The target is a plasmid stabilization protein from Frankia.

Target sequence: MSDLYDVQWSRSARRAIAEELPESVASAVLKLATGPLREEPRRVGKPLHEPFDGLWSARRATYRVIYSIDDDKRLVMIEMVKRRRHSYRP

Starting minibinder sequence: MTREQRRELRRAKRELRRATREYALASIENERSGGRGLEALDRARRRMFDAFGDYADAVYDVTGDDDEAFRKAHEVAESVTAEVLRE

Predicted starting complex, target first:
Amino acid sequence: MSDLYDVQWSRSARRAIAEELPESVASAVLKLATGPLREEPRRVGKPLHEPFDGLWSARRATYRVIYSIDDDKRLVMIEMVKRRRHSYRP
Amino acid sequence: MTREQRRELRRAKRELRRATREYALASIENERSGGRGLEALDRARRRMFDAFGDYADAVYDVTGDDDEAFRKAHEVAESVTAEVLRE
């Protein structure tokens, strides 16, 4: 039996997906969230230390996702999604 | 390391130091007030959160080493917190 986590998004994370990220980056984040993050959230990223105890960070080529895992509710909360910085100064 | 990367490292480190100080001070105040500063503490934590990620990304862009990036960001945060607690 495979027990998947439900995934929820903070207001900031939803705005990033809908409005701020390039479409290709947002699509990549959604694929992470609907696949590996639901299946094995502890393998997707690395746990953070104080003062961010309870939070996890996953870095990929173009973005970073911060999330928490609640095993009692079987919930992954995506707290923040941020495009990794690029130089925009020609 | 490029000139742009060096500038971003300095900027992001400075912001992480500032945000960490604000969070540490808000944490002390929340504790002294018996929890009445919780909203301010939450805002400070979110700001520190953003600054922490920016600095770690800046380190990663130079080193290509995610473990080092997180370690260095934690070192900055721990150093600033210790400074505040000594005050």

All structures and binding outcomes here are computed predictions, and none comes from an assay.

## Trial 1: A56V+R86S

With A56V+R86S, predicted affinity falls. Neither A56 in binder helix 2 nor R86 in helix 3 holds a steady target contact beforehand. The variant cannot be placed confidently, so contacts do not explain the loss.

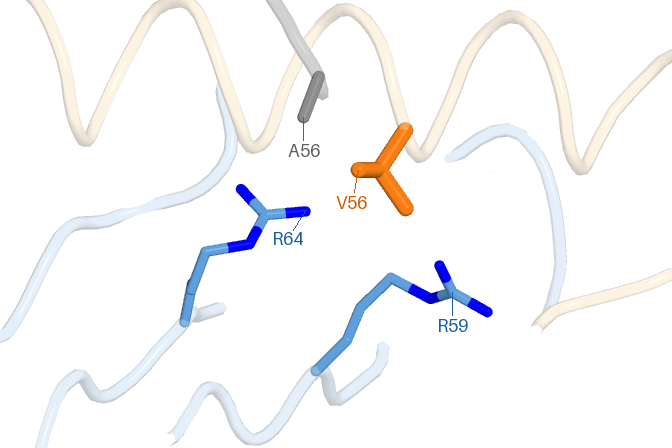
A56V near target R59 and R64, with the old side chain gray, the new one orange and target residues blue. Dashes in these pictures mark polar contacts in a single prediction; a bond that most other predictions lack is treated as absent in the text.

## Trial 2: D66E

D66E is predicted to weaken binding. In helix 3, D66 forms a salt bridge with target R59, whereas glutamate only rests against that arginine. The charge is unchanged, so the extra methylene probably misplaces the carboxylate.

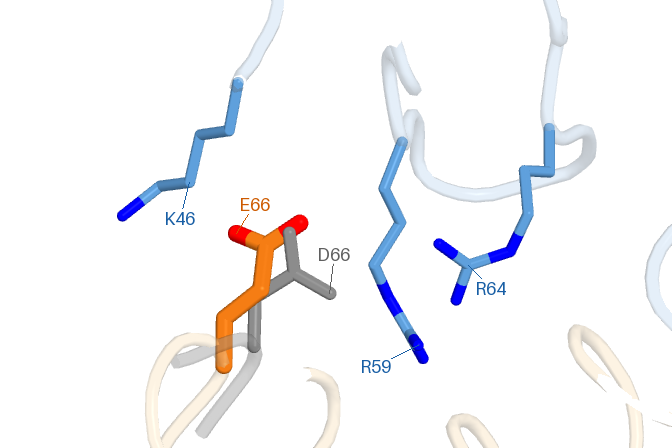
D66E with target K46, R59 and R64.

## Trial 3: A12T

A12T ranks lower. A12 lies in helix 1 without lasting target contact, and the variant has no reliable binding pose. The contacts offer no explanation.

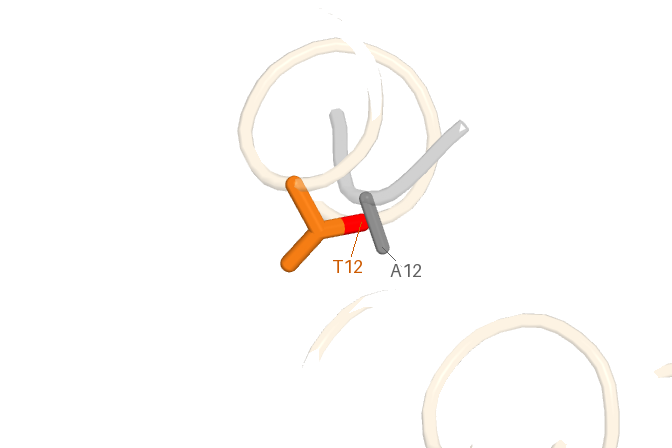
A12T, with no target residue close enough to draw.

## Trial 4: F70D

F70D is expected to reduce affinity. The F70 ring in helix 3 lies against target L48 and S57, and with aspartate the complex becomes uncertain. A small, charged group is probably a poor cover for the leucine.

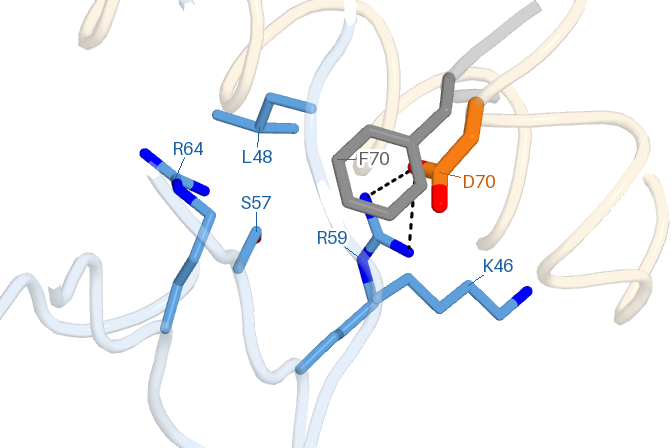
F70D with target K46, L48, S57, R59 and R64.

## Trial 5: F52N

The F52N variant is predicted to bind more weakly. Binder F52, in helix 2, packs against the target's own F52. Asparagine keeps that contact, but likely buries less nonpolar surface than a second aromatic ring.

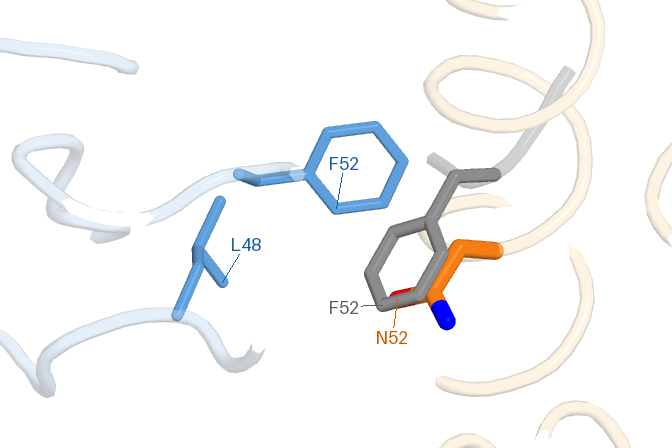
Binder F52N with target L48 and F52.

## Trial 6: D57Y

Predicted affinity drops with D57Y. From helix 2, D57 bridges to both R64 and R84 of the target. Tyrosine finds no stable partner and the binder sits differently, suggesting that these charge pairs help set its orientation.

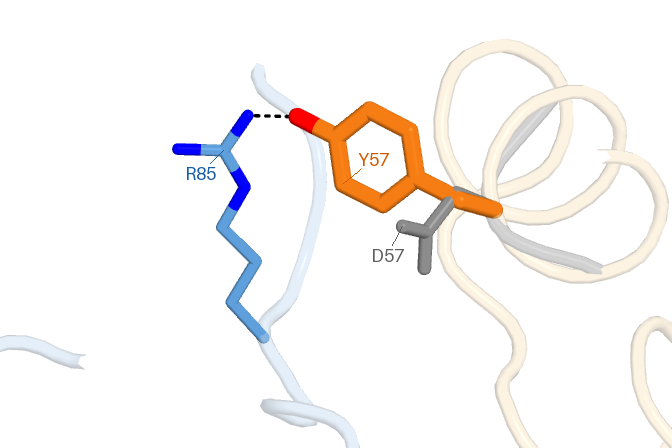
D57Y near target R85, with the old binder laid onto the new pose.

## Trial 7: D57W+D66Q

D57W+D66Q is predicted to weaken binding greatly. It removes the acids that pair with target R64, R84 and R59, and no dependable pose remains. Lost charge pairing is a plausible cause, though each substitution's share is unknown.

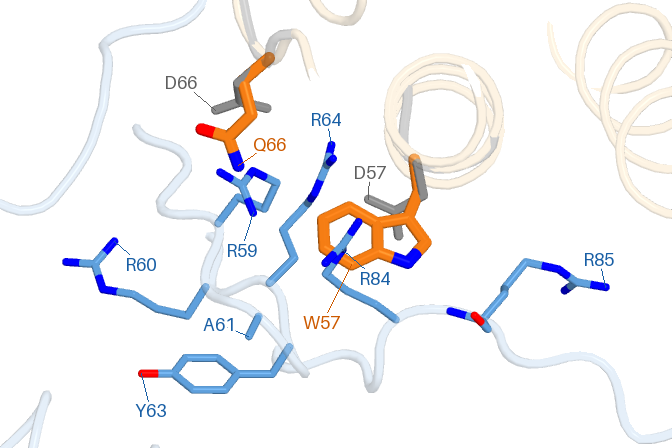
D57W+D66Q laid onto the earlier design's pose, with target residues including R59, R64 and R84.

## Trial 8: M48N+D54F

M48N+D54F ranks lower. In helix 2, M48 covers target P51 and F52, while D54 pairs with target K82. The variant's placement is uncertain. Making a nonpolar contact polar and removing a lysine's acidic partner could each be costly.

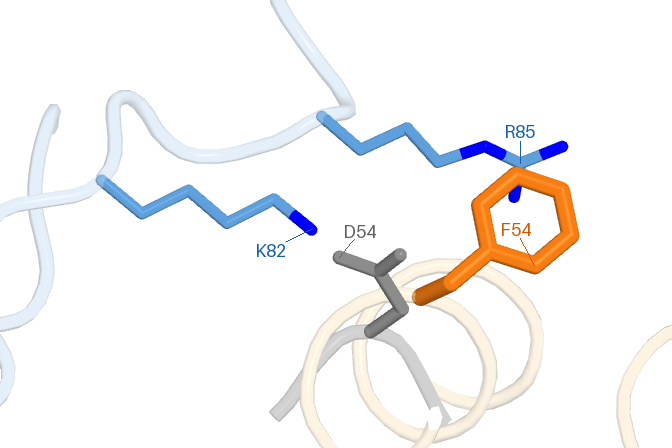
D54F with target K82 and R85.

## Trial 9: F49I+E78Q

With F49I+E78Q, predicted affinity rises. F49 in helix 2 touches target F52, L55 and I66, and isoleucine keeps all three while adding M80. Position 78 in helix 3 has no steady contact either way. A better hydrophobic fit is plausible, but neither substitution is isolated. Both carry forward in the best design so far.

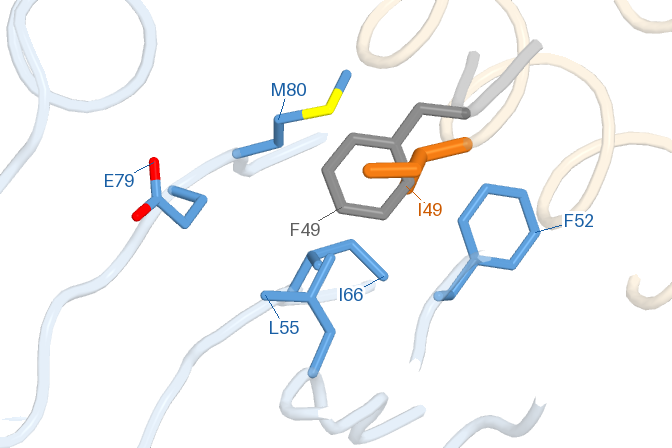
F49I with target F52, L55, I66, E79 and M80.

## Trial 10: E8A+G53D

E8A+G53D is expected to reduce affinity. Alanine ends a faint contact between helix 1 and target R85. In helix 2, the G53 backbone hydrogen-bonds to target R64, while aspartate forms salt bridges with R59 and R64.

Binder R45, D61 and F70 gain contacts too, but Y23, D57 and Y60 lose packing against target P51, R84 and R59, respectively. The new charge pairs may come at the expense of the surrounding fit, although E8A could also contribute.

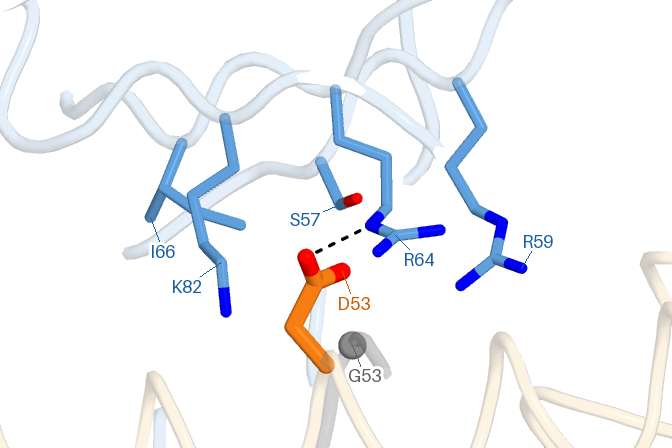
G53D with target S57, R59, R64, I66 and K82.

## Trial 11: R46F

R46F is predicted to strengthen binding. Arginine in helix 2 only grazes target S12, E79 and M80, whereas phenylalanine settles against S12 and M80. The gain could reflect this packing or the removal of positive charge facing a basic target surface. R46F joins the best design so far.

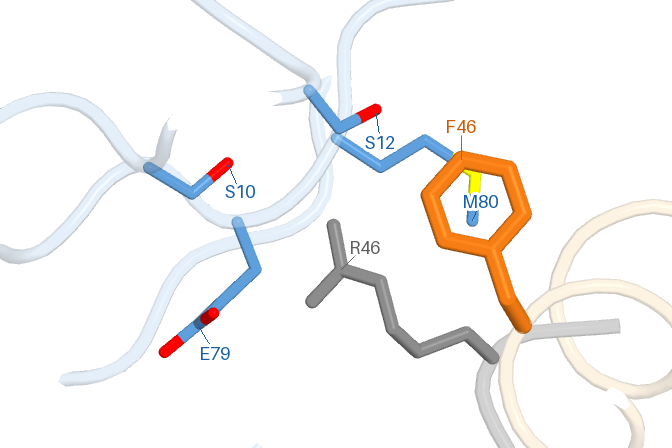
R46F with target S10, S12, E79 and M80.

## Trial 12: A69L

Predicted affinity falls sharply with A69L. Either residue at this helix 3 position merely brushes target R59, and binder Y60 and D61 gain contacts with target R89. These contacts do not explain the drop, though leucine might crowd the binder's own helices.

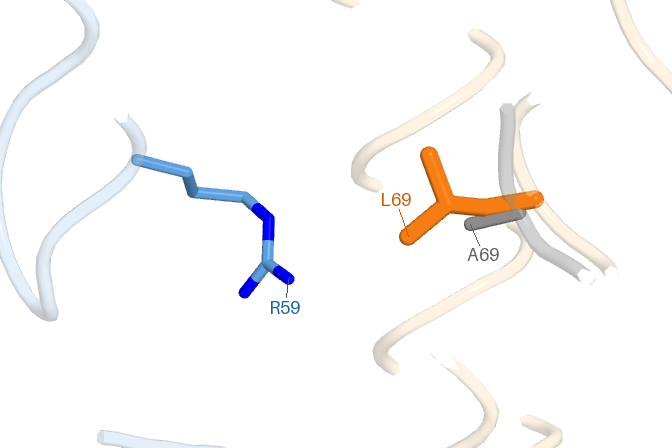
A69L beside target R59.

## Trial 13: F70L

The F70L variant is predicted to bind more tightly. Leucine keeps the ring's contacts with target K46 and L48 but gives up S57. Binder Y60 gains a hydrogen bond to target R59, and D66 gains packing on R59 and a salt bridge with R64. Meanwhile, binder D50 and G53 lose their bonds to R64, and D50 its packing on target K82.

Unlike aspartate, leucine stays nonpolar, and its smaller size may let neighbors settle around the arginines. The substitution is kept.

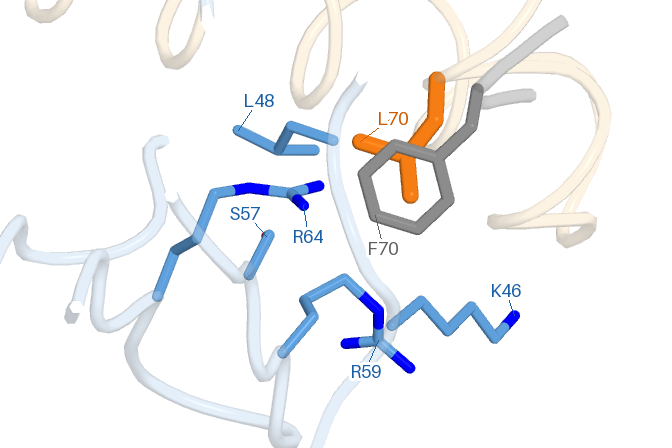
F70L with target K46, L48, S57, R59 and R64.

## Trial 14: G53V+A56V

G53V+A56V is expected to enhance affinity. Where G53 scarcely reaches the target, valine packs against R64, I66 and K82. Position 56 stays at the fringe of R64. Binder D50, D57 and D61 gain packing on target K82, R84 and H86, respectively, while D67 and L70 lose it on K46 and L48.

V53 plausibly fills a gap lined by isoleucine and the nonpolar stems of basic residues, but its effect is not separated from A56V. Both are carried forward.

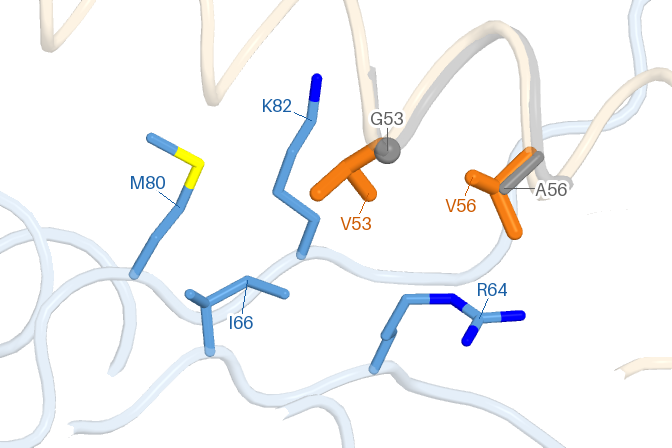
G53V+A56V with target R64, I66, M80 and K82.

## Trial 15: I49T

I49T leaves predicted affinity about the same. Threonine retains target I66 and M80 but loses F52 and L55. Its similar branched shape may be enough here. The best design so far keeps I49.

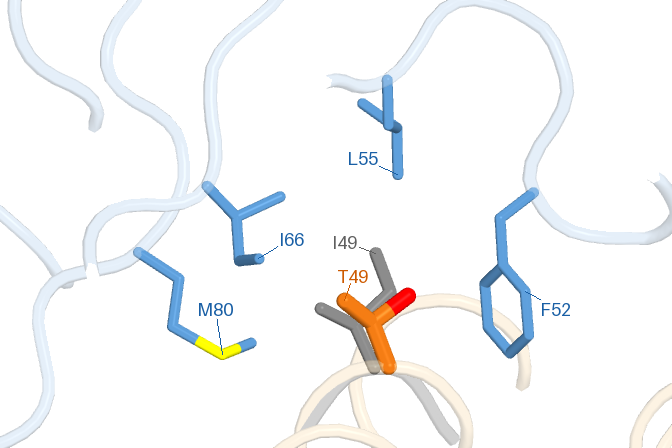
I49T with target F52, L55, I66 and M80.

## Trial 16: F46Q

F46Q ranks about level with the best design so far. Glutamine only skims target S12, E79 and M80, and binder D57 loses packing on target R84. The ring appears dispensable, so the earlier gain may owe more to removing arginine. F46 stays.

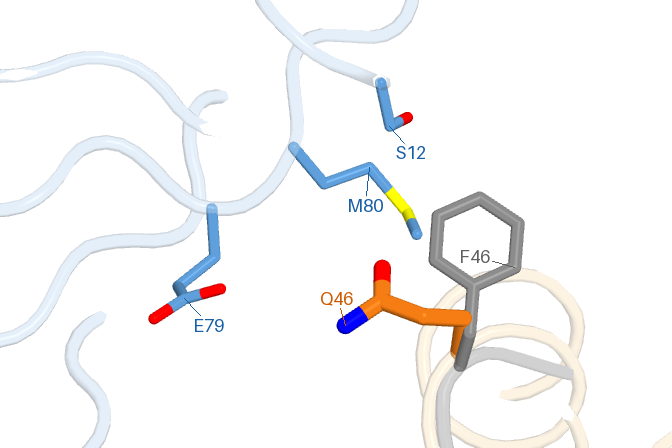
F46Q with target S12, E79 and M80.

## Trial 17: T2I+F46T

With T2I+F46T, predicted affinity is essentially unchanged. Position 2, in a binder loop, makes no steady contact as either residue. T46 loses target S12 and only grazes M80, while binder Y60 gains contacts with target R89 and P90. This again suggests tolerance of neutral residues at 46. Neither substitution is kept.

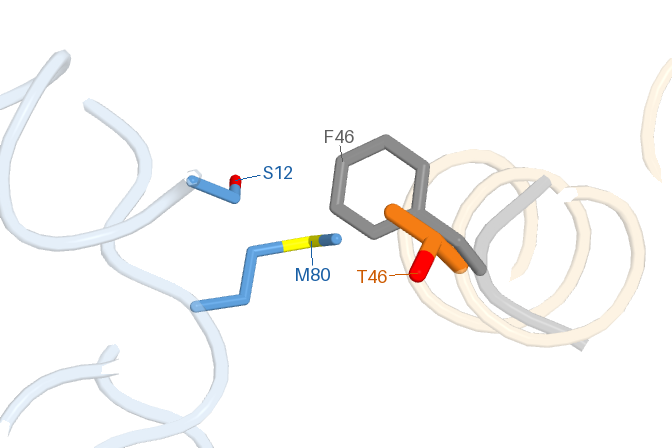
F46T with target S12 and M80.

## The best design overall

The best design is that of trial 14, carrying R46F+F49I+G53V+A56V+F70L+E78Q. It ranks far higher than the start, and its interface is predicted with confidence.

Final sequence: MTREQRRELRRAKRELRRATREYALASIENERSGGRGLEALDRARFRMIDAFVDYVDAVYDVTGDDDEALRKAHEVAQSVTAEVLRE

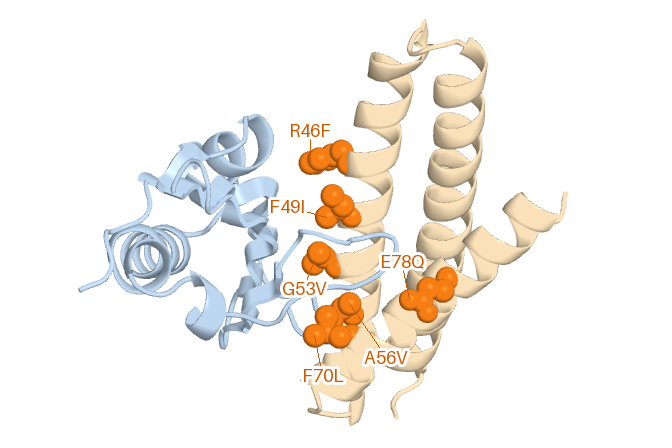
The final complex, with the target pale blue, the binder pale orange and side chains that differ from the start as orange spheres.

## What this target wants

The predictions favor acids facing the target's basic residues. Binder D50 and D54 pair with K82, D57 with R64, D61 with R84, D66 with K46, R59 and R64, and D67 with K46. Binder Y60 adds a hydrogen bond to target R59.

They also favor nonpolar side chains over the neighboring hydrophobic surface. Binder M48 and A77 cover target P51 and F52, and binder F52 meets target L48 and F52. Branched I49 and V53 share target I66, though threonine also serves at 49. Leucine is preferred at 70, against target K46, and neutral residues appear to suit 46, beside target M80. Binder H74 and Q78 hydrogen-bond to the target backbone at H49 and E50.

The predictions argue against an aromatic at binder position 57, a longer acid at 66, asparagine at 52, aspartate at 70, threonine at 12 and especially leucine at 69. Added salt bridges need not help: the variant with aspartate at 53 gains them and still ranks lower.